The target is a LuxR family regulatory protein from Flavobacteriales, possibly a single domain of it.

Target sequence: MSPSIAYKTLKLLRNPQEFHLKKCHENIKLSSREIEVLEQLSRGLNYNIIALNLFLSPSTIRKHIENIYTKLKVHNKLEAIEKAKTNRII

Starting nanobody, numbered sequentially along the chain: QVQLVESGGGLVQAGDSLRLSCAASGRTDGLRNMGWFRQAPGKERERVASINVIDGDTDYADSVKGRFTISRDNAKRTLYLQMNTLKPEDTAVYYCAANSFGSIRYWGQGTQVTVSS

Co-folded model of the target and the binder:
């Protein structure tokens, strides 16, 4: 075993804050509108009601949902909500 | 509570411009979106334009794209609608609207815009 690898491993164990900070800095950037759409999806609201609430068309809400899925690298509402909560987006 | 008061409506000729203002007062720190809606006689109220209070993202109805511009002065807590190249079809009562946390929605009293041909 290389002494350099063992040293790096021990250093990470001594400084968990550095490890935690790197995990917390995952760069997922949703727009303010996308966050609001996702918040309302998490409440179980359908996209027509979300459109009414946010002063947008239903087709615009659908586009936001598609963009949310792309940015989060997920394929459905449940995955999007779970990933957003894990990353403290919502 | 939030109060919304519209101003700037009136009678204009087709092709003219008009700027609407909406003053927001009260507990405005929780507002998330603001927008303009309109209702012509005998028609359903329709969205004209909206703006996100946080990031300034805008959205427009297709019928007004390129002619109308929504904007907001955060310091004055005032929403604007610049309406260019007005058409008789734009004749309606225009309402300022806002929503806050928890999807609570507020409406102004409306201001009449009449565009004569």
């Amino acid at each position: 075993m290389s002494p350099s690898i063992a040293y790096k491993t021990l250093k990470l164990l001594r400084n968990p804050q550095e490890f935690h900070l790197k995990k917390c800095h995952e760069n997922i950037k949703l727009s303010s509108r996308e966050i609001e759409v996702l918040e309302q999806l998490s409440r179980g609201l359908n996209y027509n009601i979300i459109a009414l609430n946010l002063f947008l068309s239903p087709s615009t809400i659908r586009k936001h949902i598609e963009n949310i899925y792309t940015k989060l690298k997920v394929h459905n509402k449940l995955e999007a909500i779970e990933k957003a909560k894990t990353n403290r987006i919502i | 509570q939030v109060q919304l008061v519209e101003s700037g409506g009136g009678l204009v000729q087709a092709g003219d411009s008009l700027r609407l203002s909406c003053a927001a007062s009260g507990r405005t720190d929780g507002l998330r979106n603001m927008g303009w809606f309109r209702q012509a006689p005998g028609k359903e109220r329709e969205r004209v334009a909206s703006i996100n209070v946080i990031d300034g993202d805008t959205d427009y109805a297709d019928s007004v794209k390129g002619r109308f511009t929504i904007s907001r002065d955060n310091a004055k807590r005032t929403l604007y609608l610049q309406m260019n190249t007005l058409k008789p079809e734009d004749t309606a009562v225009y309402y300022c609207a806002a929503n806050s946390f928890g999807s609570i929605r507020y409406w102004g009293q409306g201001t009449q815009v009449t565009v004569s041909s």

All structures and binding outcomes described here are computational predictions, not measurements.

## Design 1

N33L, A98V and S103E together are predicted to destabilize the complex severely. In the template, the starting nanobody, CDR1 Asn33 hydrogen bonds to target Glu36 and lies against target Phe55, which CDR3 Ala98 grazes. CDR3 Ser103 hydrogen bonds to target Gln40. Leucine cannot replace Asn33's polar contact, but the mutant has no reliable pose in which to check this explanation.

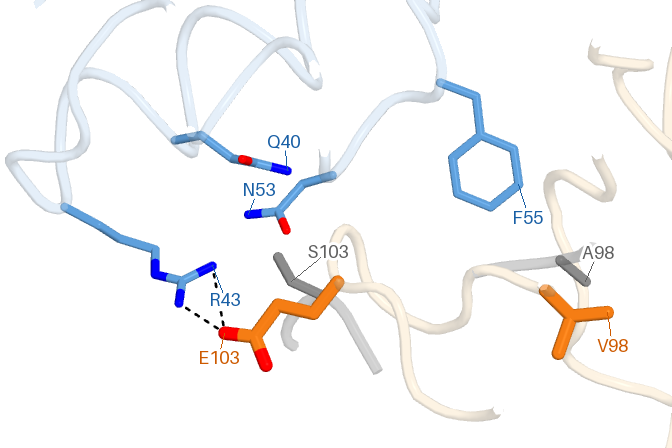
S103E and A98V near target Gln40, Arg43, Asn53 and Phe55, with old side chains gray, new ones orange and target residues blue. In every panel, a dashed line is a polar contact in that particular model; the description keeps to bonds found in a majority of the models.

## Design 2

The pair I51D and S103K is expected to reduce affinity. CDR2 Ile51 only brushes target Arg33 and probably faces the nanobody's core, where a charge would be costly. Lysine also replaces the small serine beside target Gln40 and Asn53. The binding mode becomes uncertain, and either mutation could be responsible.

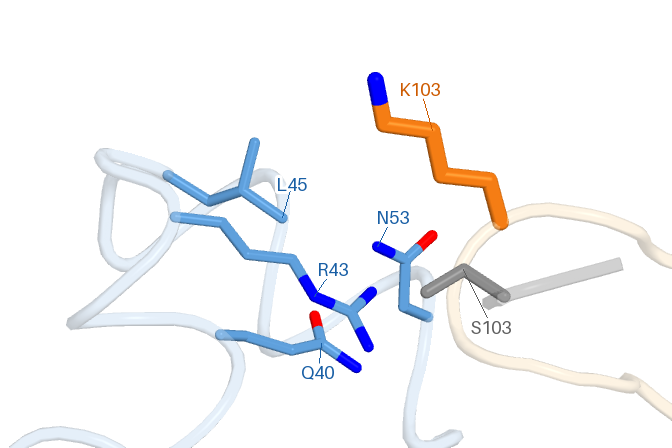
S103K with target Gln40, Arg43, Leu45 and Asn53.

## Design 3

With G35S and D57L, predicted affinity drops sharply and the nanobody has no well-defined placement. CDR1 Gly35 sits at the edge of target Phe55, where even serine might crowd the ring. CDR2 Asp57 hydrogen bonds to target Arg33 through its backbone, so leucine need not remove that contact.

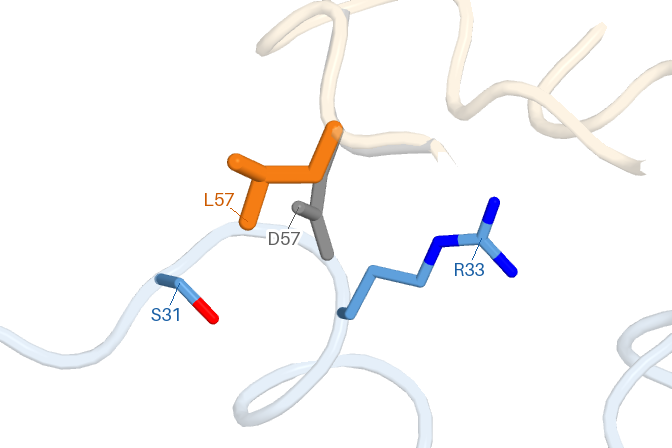
D57L, overlaid on the template's pose, near target Ser31 and Arg33.

## Design 4

Combining N33D, G102A and R105Q is predicted to destabilize the complex. Binder Asp33 trades the hydrogen bond to target Glu36 for a salt bridge with target Arg33, and stays against Phe55. In CDR3, Ala102 loses glycine's faint contact with target Arg43. Gln105 only skims target Leu52, Asn53 and Phe55, where arginine packed and hydrogen bonded to Asn53.

Binder Asn52 also loses its hydrogen bond to target Glu36, while binder Ile54 and Asp57 release target Ser32 and Arg33. These losses apparently outweigh the new salt bridge.

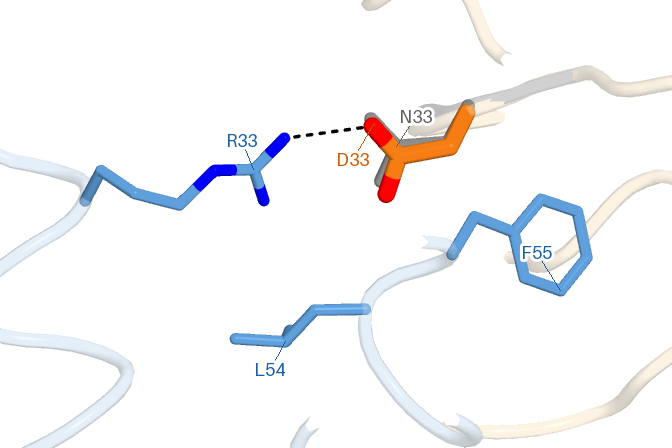
N33D with target Arg33, Leu54 and Phe55, the template overlaid on the new pose.

## Design 5

G35W with D55T is expected to reduce affinity greatly. Tryptophan adds a large ring right beside target Phe55, and threonine replaces the CDR2 aspartate that hydrogen bonds to the backbone of target Ser32. Crowding is plausible, though the modelled complex is too uncertain to confirm it.

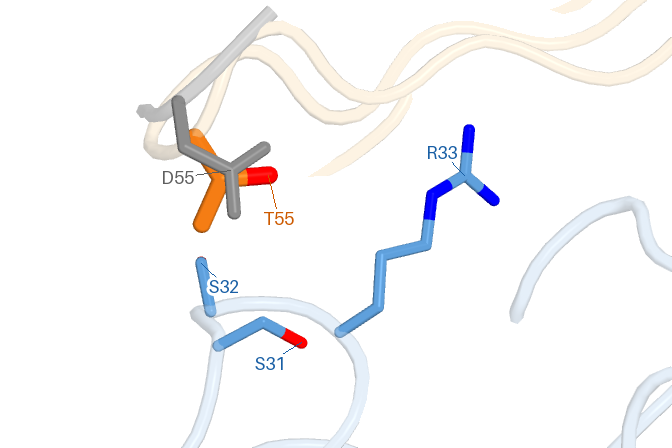
D55T, overlaid on the template's pose, near target Ser31, Ser32 and Arg33.

## Design 6

D55L and N99H are predicted to destabilize the complex, with no dependable pose emerging. Both replace residues that hydrogen bond to the target's backbone: binder Asp55 at Ser32, and CDR3 Asn99 at Asn53. Leucine has no polar group to offer, and histidine may fit poorly where Asn99 rests against target Phe55.

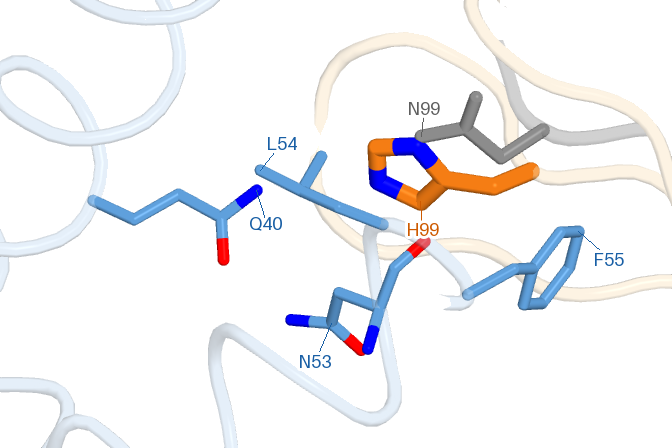
N99H with target Gln40, Asn53, Leu54 and Phe55.

## Design 7

Together, N33D, N52Y and R105E are expected to enhance affinity, and this design becomes the template. Binder Asp33 again forms a salt bridge with target Arg33. CDR2 Tyr52 keeps asparagine's hydrogen bond to target Glu36 and now lies against both Arg33 and Glu36. Binder Glu105 retains only light contact with target Leu52 and Phe55.

Binder Arg32 gives up its salt bridge with target Glu36, hydrogen bonds to the backbone of Asn53 and meets Leu54, although it nears the like-charged Arg33. Binder Ile54 and Asp57 loosen as in Design 4. That comparison suggests tyrosine helps by holding target Glu36 alongside the new salt bridge, but the designs also differ at binder positions 102 and 105.

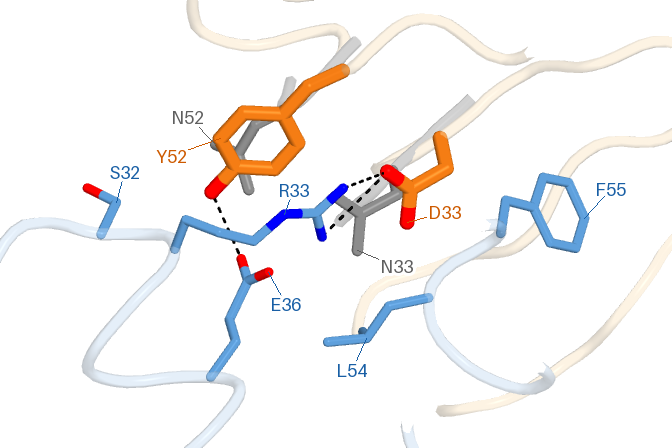
N33D and N52Y with target Ser32, Arg33, Glu36, Leu54 and Phe55.

## Design 8

Adding D59T and F101I is predicted to reduce affinity. CDR2 Asp59 hydrogen bonds to target Thr60 and the backbone of Ser57. Threonine keeps the contact with target Leu56 but makes neither bond, the likeliest cost. In CDR3, isoleucine loses only Phe101's marginal contact with target Glu36.

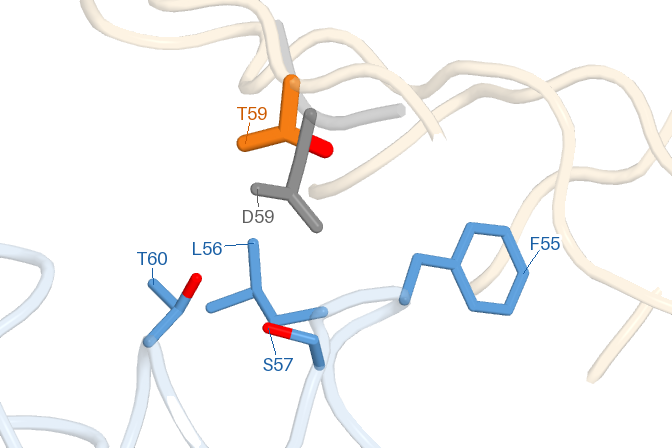
D59T with target Phe55, Leu56, Ser57 and Thr60.

## Design 9

A large predicted destabilization follows G35H, D59S and F101Y. Histidine adds bulk beside target Phe55, serine may be too short for Asp59's bonds to target Ser57 and Thr60, and tyrosine adds a hydroxyl near target Glu36. The pose is unresolved, so these effects remain conjecture.

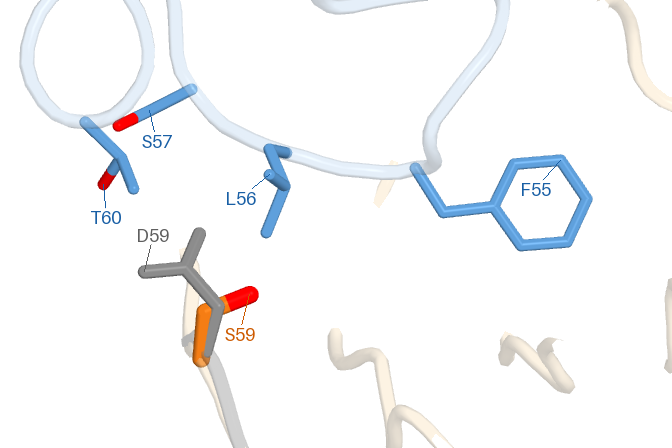
D59S, overlaid on the template's pose, near target Phe55, Leu56, Ser57 and Thr60.

## Design 10

D33N, S50T and Y52F are expected to reduce affinity substantially, leaving no credible binding mode. These small chemical changes all fall on central contacts. Asparagine removes the charge paired with target Arg33, and phenylalanine lacks a hydroxyl for target Glu36. Threonine adds a methyl where CDR2 Ser50 meets target Phe55 and hydrogen bonds to its backbone.

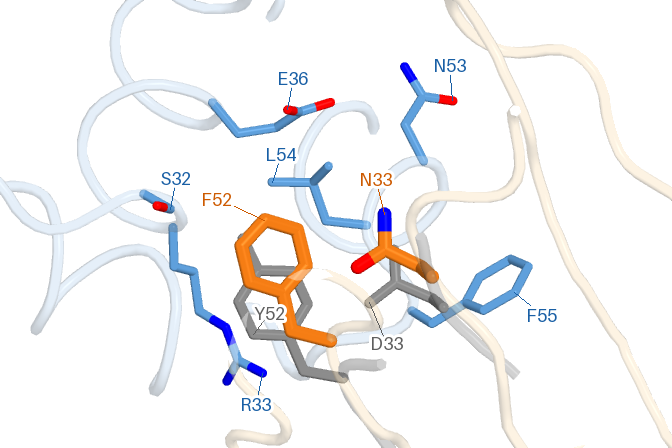
D33N and Y52F with target Ser32, Arg33, Glu36 and Phe55.

## Design 11

The combination of S50Y, Y52N and A97P is predicted to destabilize the complex strongly. Binder Ser50 and CDR3 Ala97 both touch target Phe55, so tyrosine and proline may distort its pocket. Asparagine at binder position 52 offers less surface to target Arg33 and Glu36. No trustworthy structure distinguishes these possibilities.

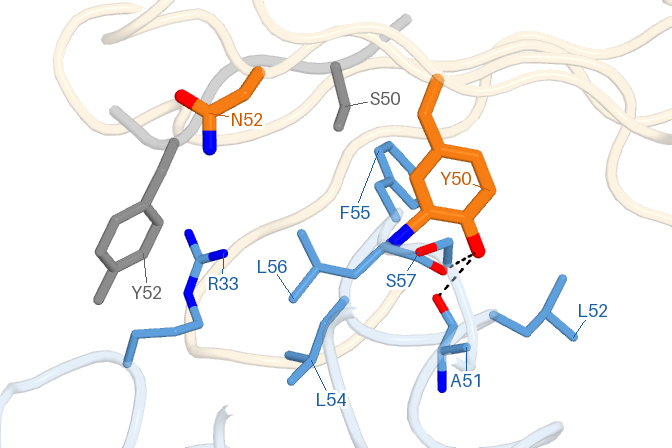
S50Y and Y52N with target Arg33, Leu54, Phe55 and Leu56.

## Design 12

With D33E and S103Y, expected affinity falls steeply and the pose is ill defined. Glutamate keeps the charge facing target Arg33, but its extra length may not fit beside Phe55. Tyrosine enlarges a serine that now only grazes target Arg43. Charge alone may not suffice at binder position 33, though the tyrosine could equally be the cause.

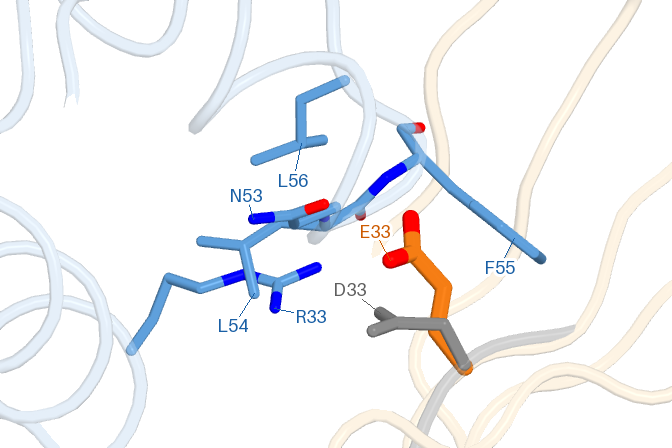
D33E, overlaid on the template's pose, near target Arg33, Leu54 and Phe55.

## Design 13

S50P and I54T are predicted to destabilize the complex markedly, and the placement is again uncertain. Proline cannot donate Ser50's hydrogen bond to the backbone of target Phe55 and may strain the strand. CDR2 Ile54 has little contact with target Ser32 to lose, making proline the likelier cause.

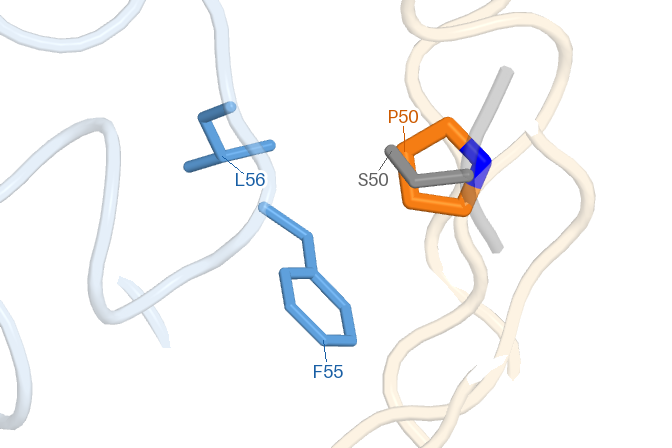
S50P with target Phe55 and Leu56.

## Design 14

Pairing D33N with N99T is expected to reduce affinity greatly. Binder Asn33 lies against target Leu54 and Phe55 but makes no salt bridge with Arg33. Binder Thr99 stays on Phe55 yet loses the hydrogen bond to the backbone of target Asn53. Binder Arg32 also withdraws from target Arg33, Asn53 and Leu54. Packing around Phe55 thus seems insufficient without the surrounding polar contacts.

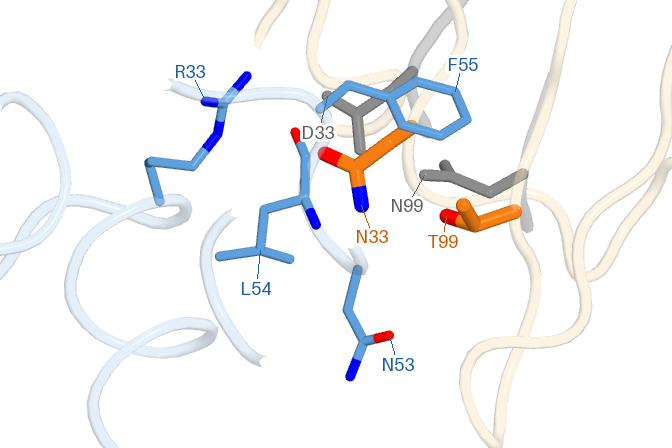
D33N and N99T with target Arg33, Asn53, Leu54 and Phe55.

## Design 15

M34L and F101R are predicted to stabilize the complex, making this the new template. CDR1 Leu34 skims target Phe55 as methionine did, and binder Arg101 makes no persistent contact, while binder Ile54 returns to target Ser32. The contacts explain little of the gain, although a positive charge may suit the region around target Glu36.

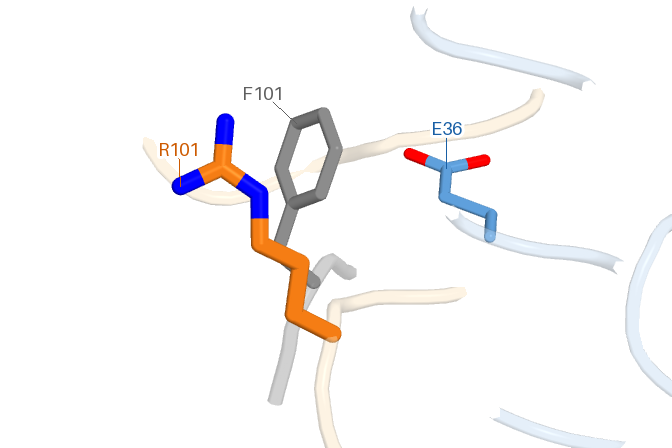
F101R with target Glu36.

## Design 16

R32Y, S50A and Y52W bring a large expected reduction in affinity, without a convincing pose. Tyrosine replaces the arginine that touches target Glu36 and bonds to the backbone of Asn53. Alanine removes the hydroxyl facing the backbone of target Phe55. Tryptophan changes both the shape and the hydrogen-bond donor that Tyr52 presents to target Glu36. Any of these could contribute.

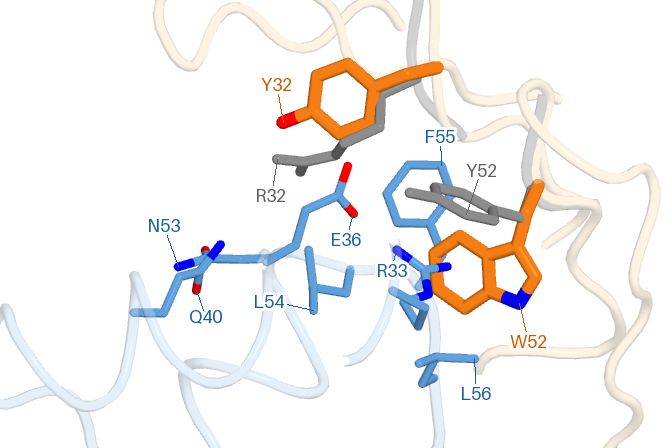
Y52W and R32Y, overlaid on the template's pose, near target Arg33, Glu36, Asn53 and Phe55.

## Design 17

D29S with S103L is expected to enhance affinity, and both mutations join the template. CDR1 position 29 has no lasting target contact before or after, while binder Leu103 just reaches target Arg43. Binder Arg101 now lies against target Glu36, which also comes close to the like-charged binder Asp33. Binder Arg32 loses its packing with Glu36, and binder Ile54 leaves target Ser32. The benefit may be indirect, through loop positioning or the removal of a negative charge.

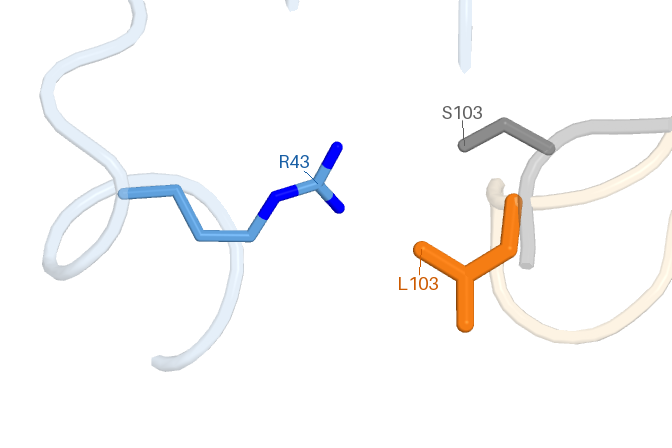
S103L with target Arg43.

## Design 18

G35Y and G102T are predicted to destabilize the complex severely, with no reliable orientation. Binder Gly35 borders target Phe55, and binder Gly102 passes lightly over target Gln40, Arg43, Asn53 and Leu54. Side chains at either position may cause crowding or restrict the backbone.

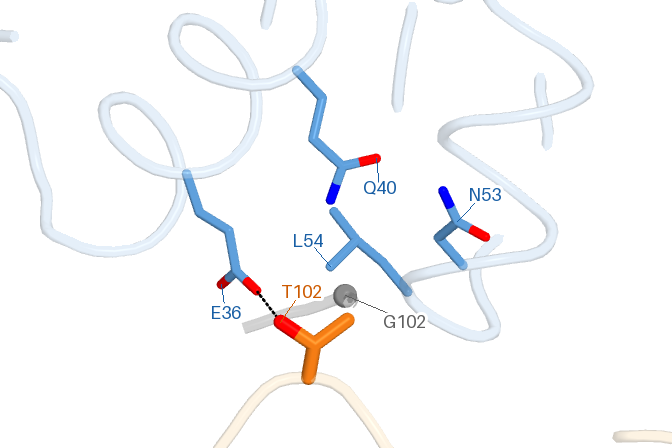
G102T with target Glu36, Gln40, Asn53 and Leu54.

## What the predictions favor

Design 17 is the best overall, with a confidently modelled interface and much higher expected affinity than the starting nanobody. It carries D29S, N33D, M34L, N52Y, F101R, S103L and R105E.

Final sequence: QVQLVESGGGLVQAGDSLRLSCAASGRTSGLRDLGWFRQAPGKERERVASIYVIDGDTDYADSVKGRFTISRDNAKRTLYLQMNTLKPEDTAVYYCAANSRGLIEYWGQGTQVTVSS

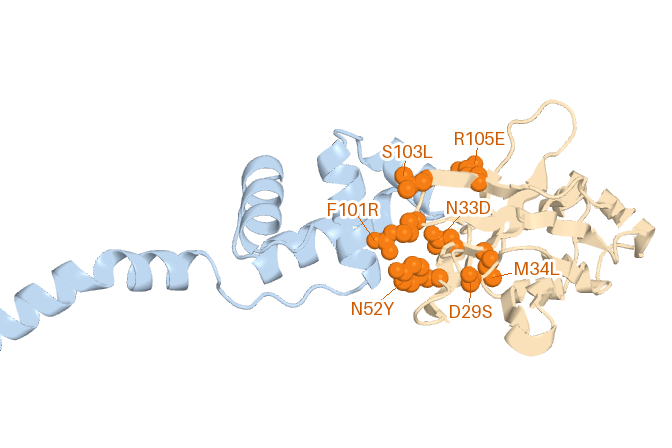
The final complex, with the target pale blue, the binder pale orange and side chains that differ from the start as orange spheres.

The predictions favor enclosing target Phe55 with binder Asp33, Ser50, Ala97 and Asn99, together with framework Phe37 and Arg47. Short polar side chains secure the target's backbone here, binder Ser50 at Phe55 and binder Asn99 at Asn53. Next to this pocket, binder Asp59 touches target Leu56 and hydrogen bonds to Thr60.

The neighboring target helix favors complementary charges and a polar aromatic ring. In the final model, binder Asp33 pairs with target Arg33, binder Arg32 with target Glu36, and binder Arg101 with target Glu39. Binder Tyr52 covers target Ser32, Arg33 and Glu36, hydrogen bonding to Glu36 and the backbone of Arg33.

The predictions argue against adding a side chain at binder Gly35 or Gly102, replacing Ser50, or giving up the polar contacts of Asp33, Tyr52, Asp59 and Asn99. The original side chains at binder positions 29, 34, 101, 103 and 105 appear replaceable, though at 103 only leucine features in an improved design. Every design combines mutations, so these preferences are inferred from groups of changes.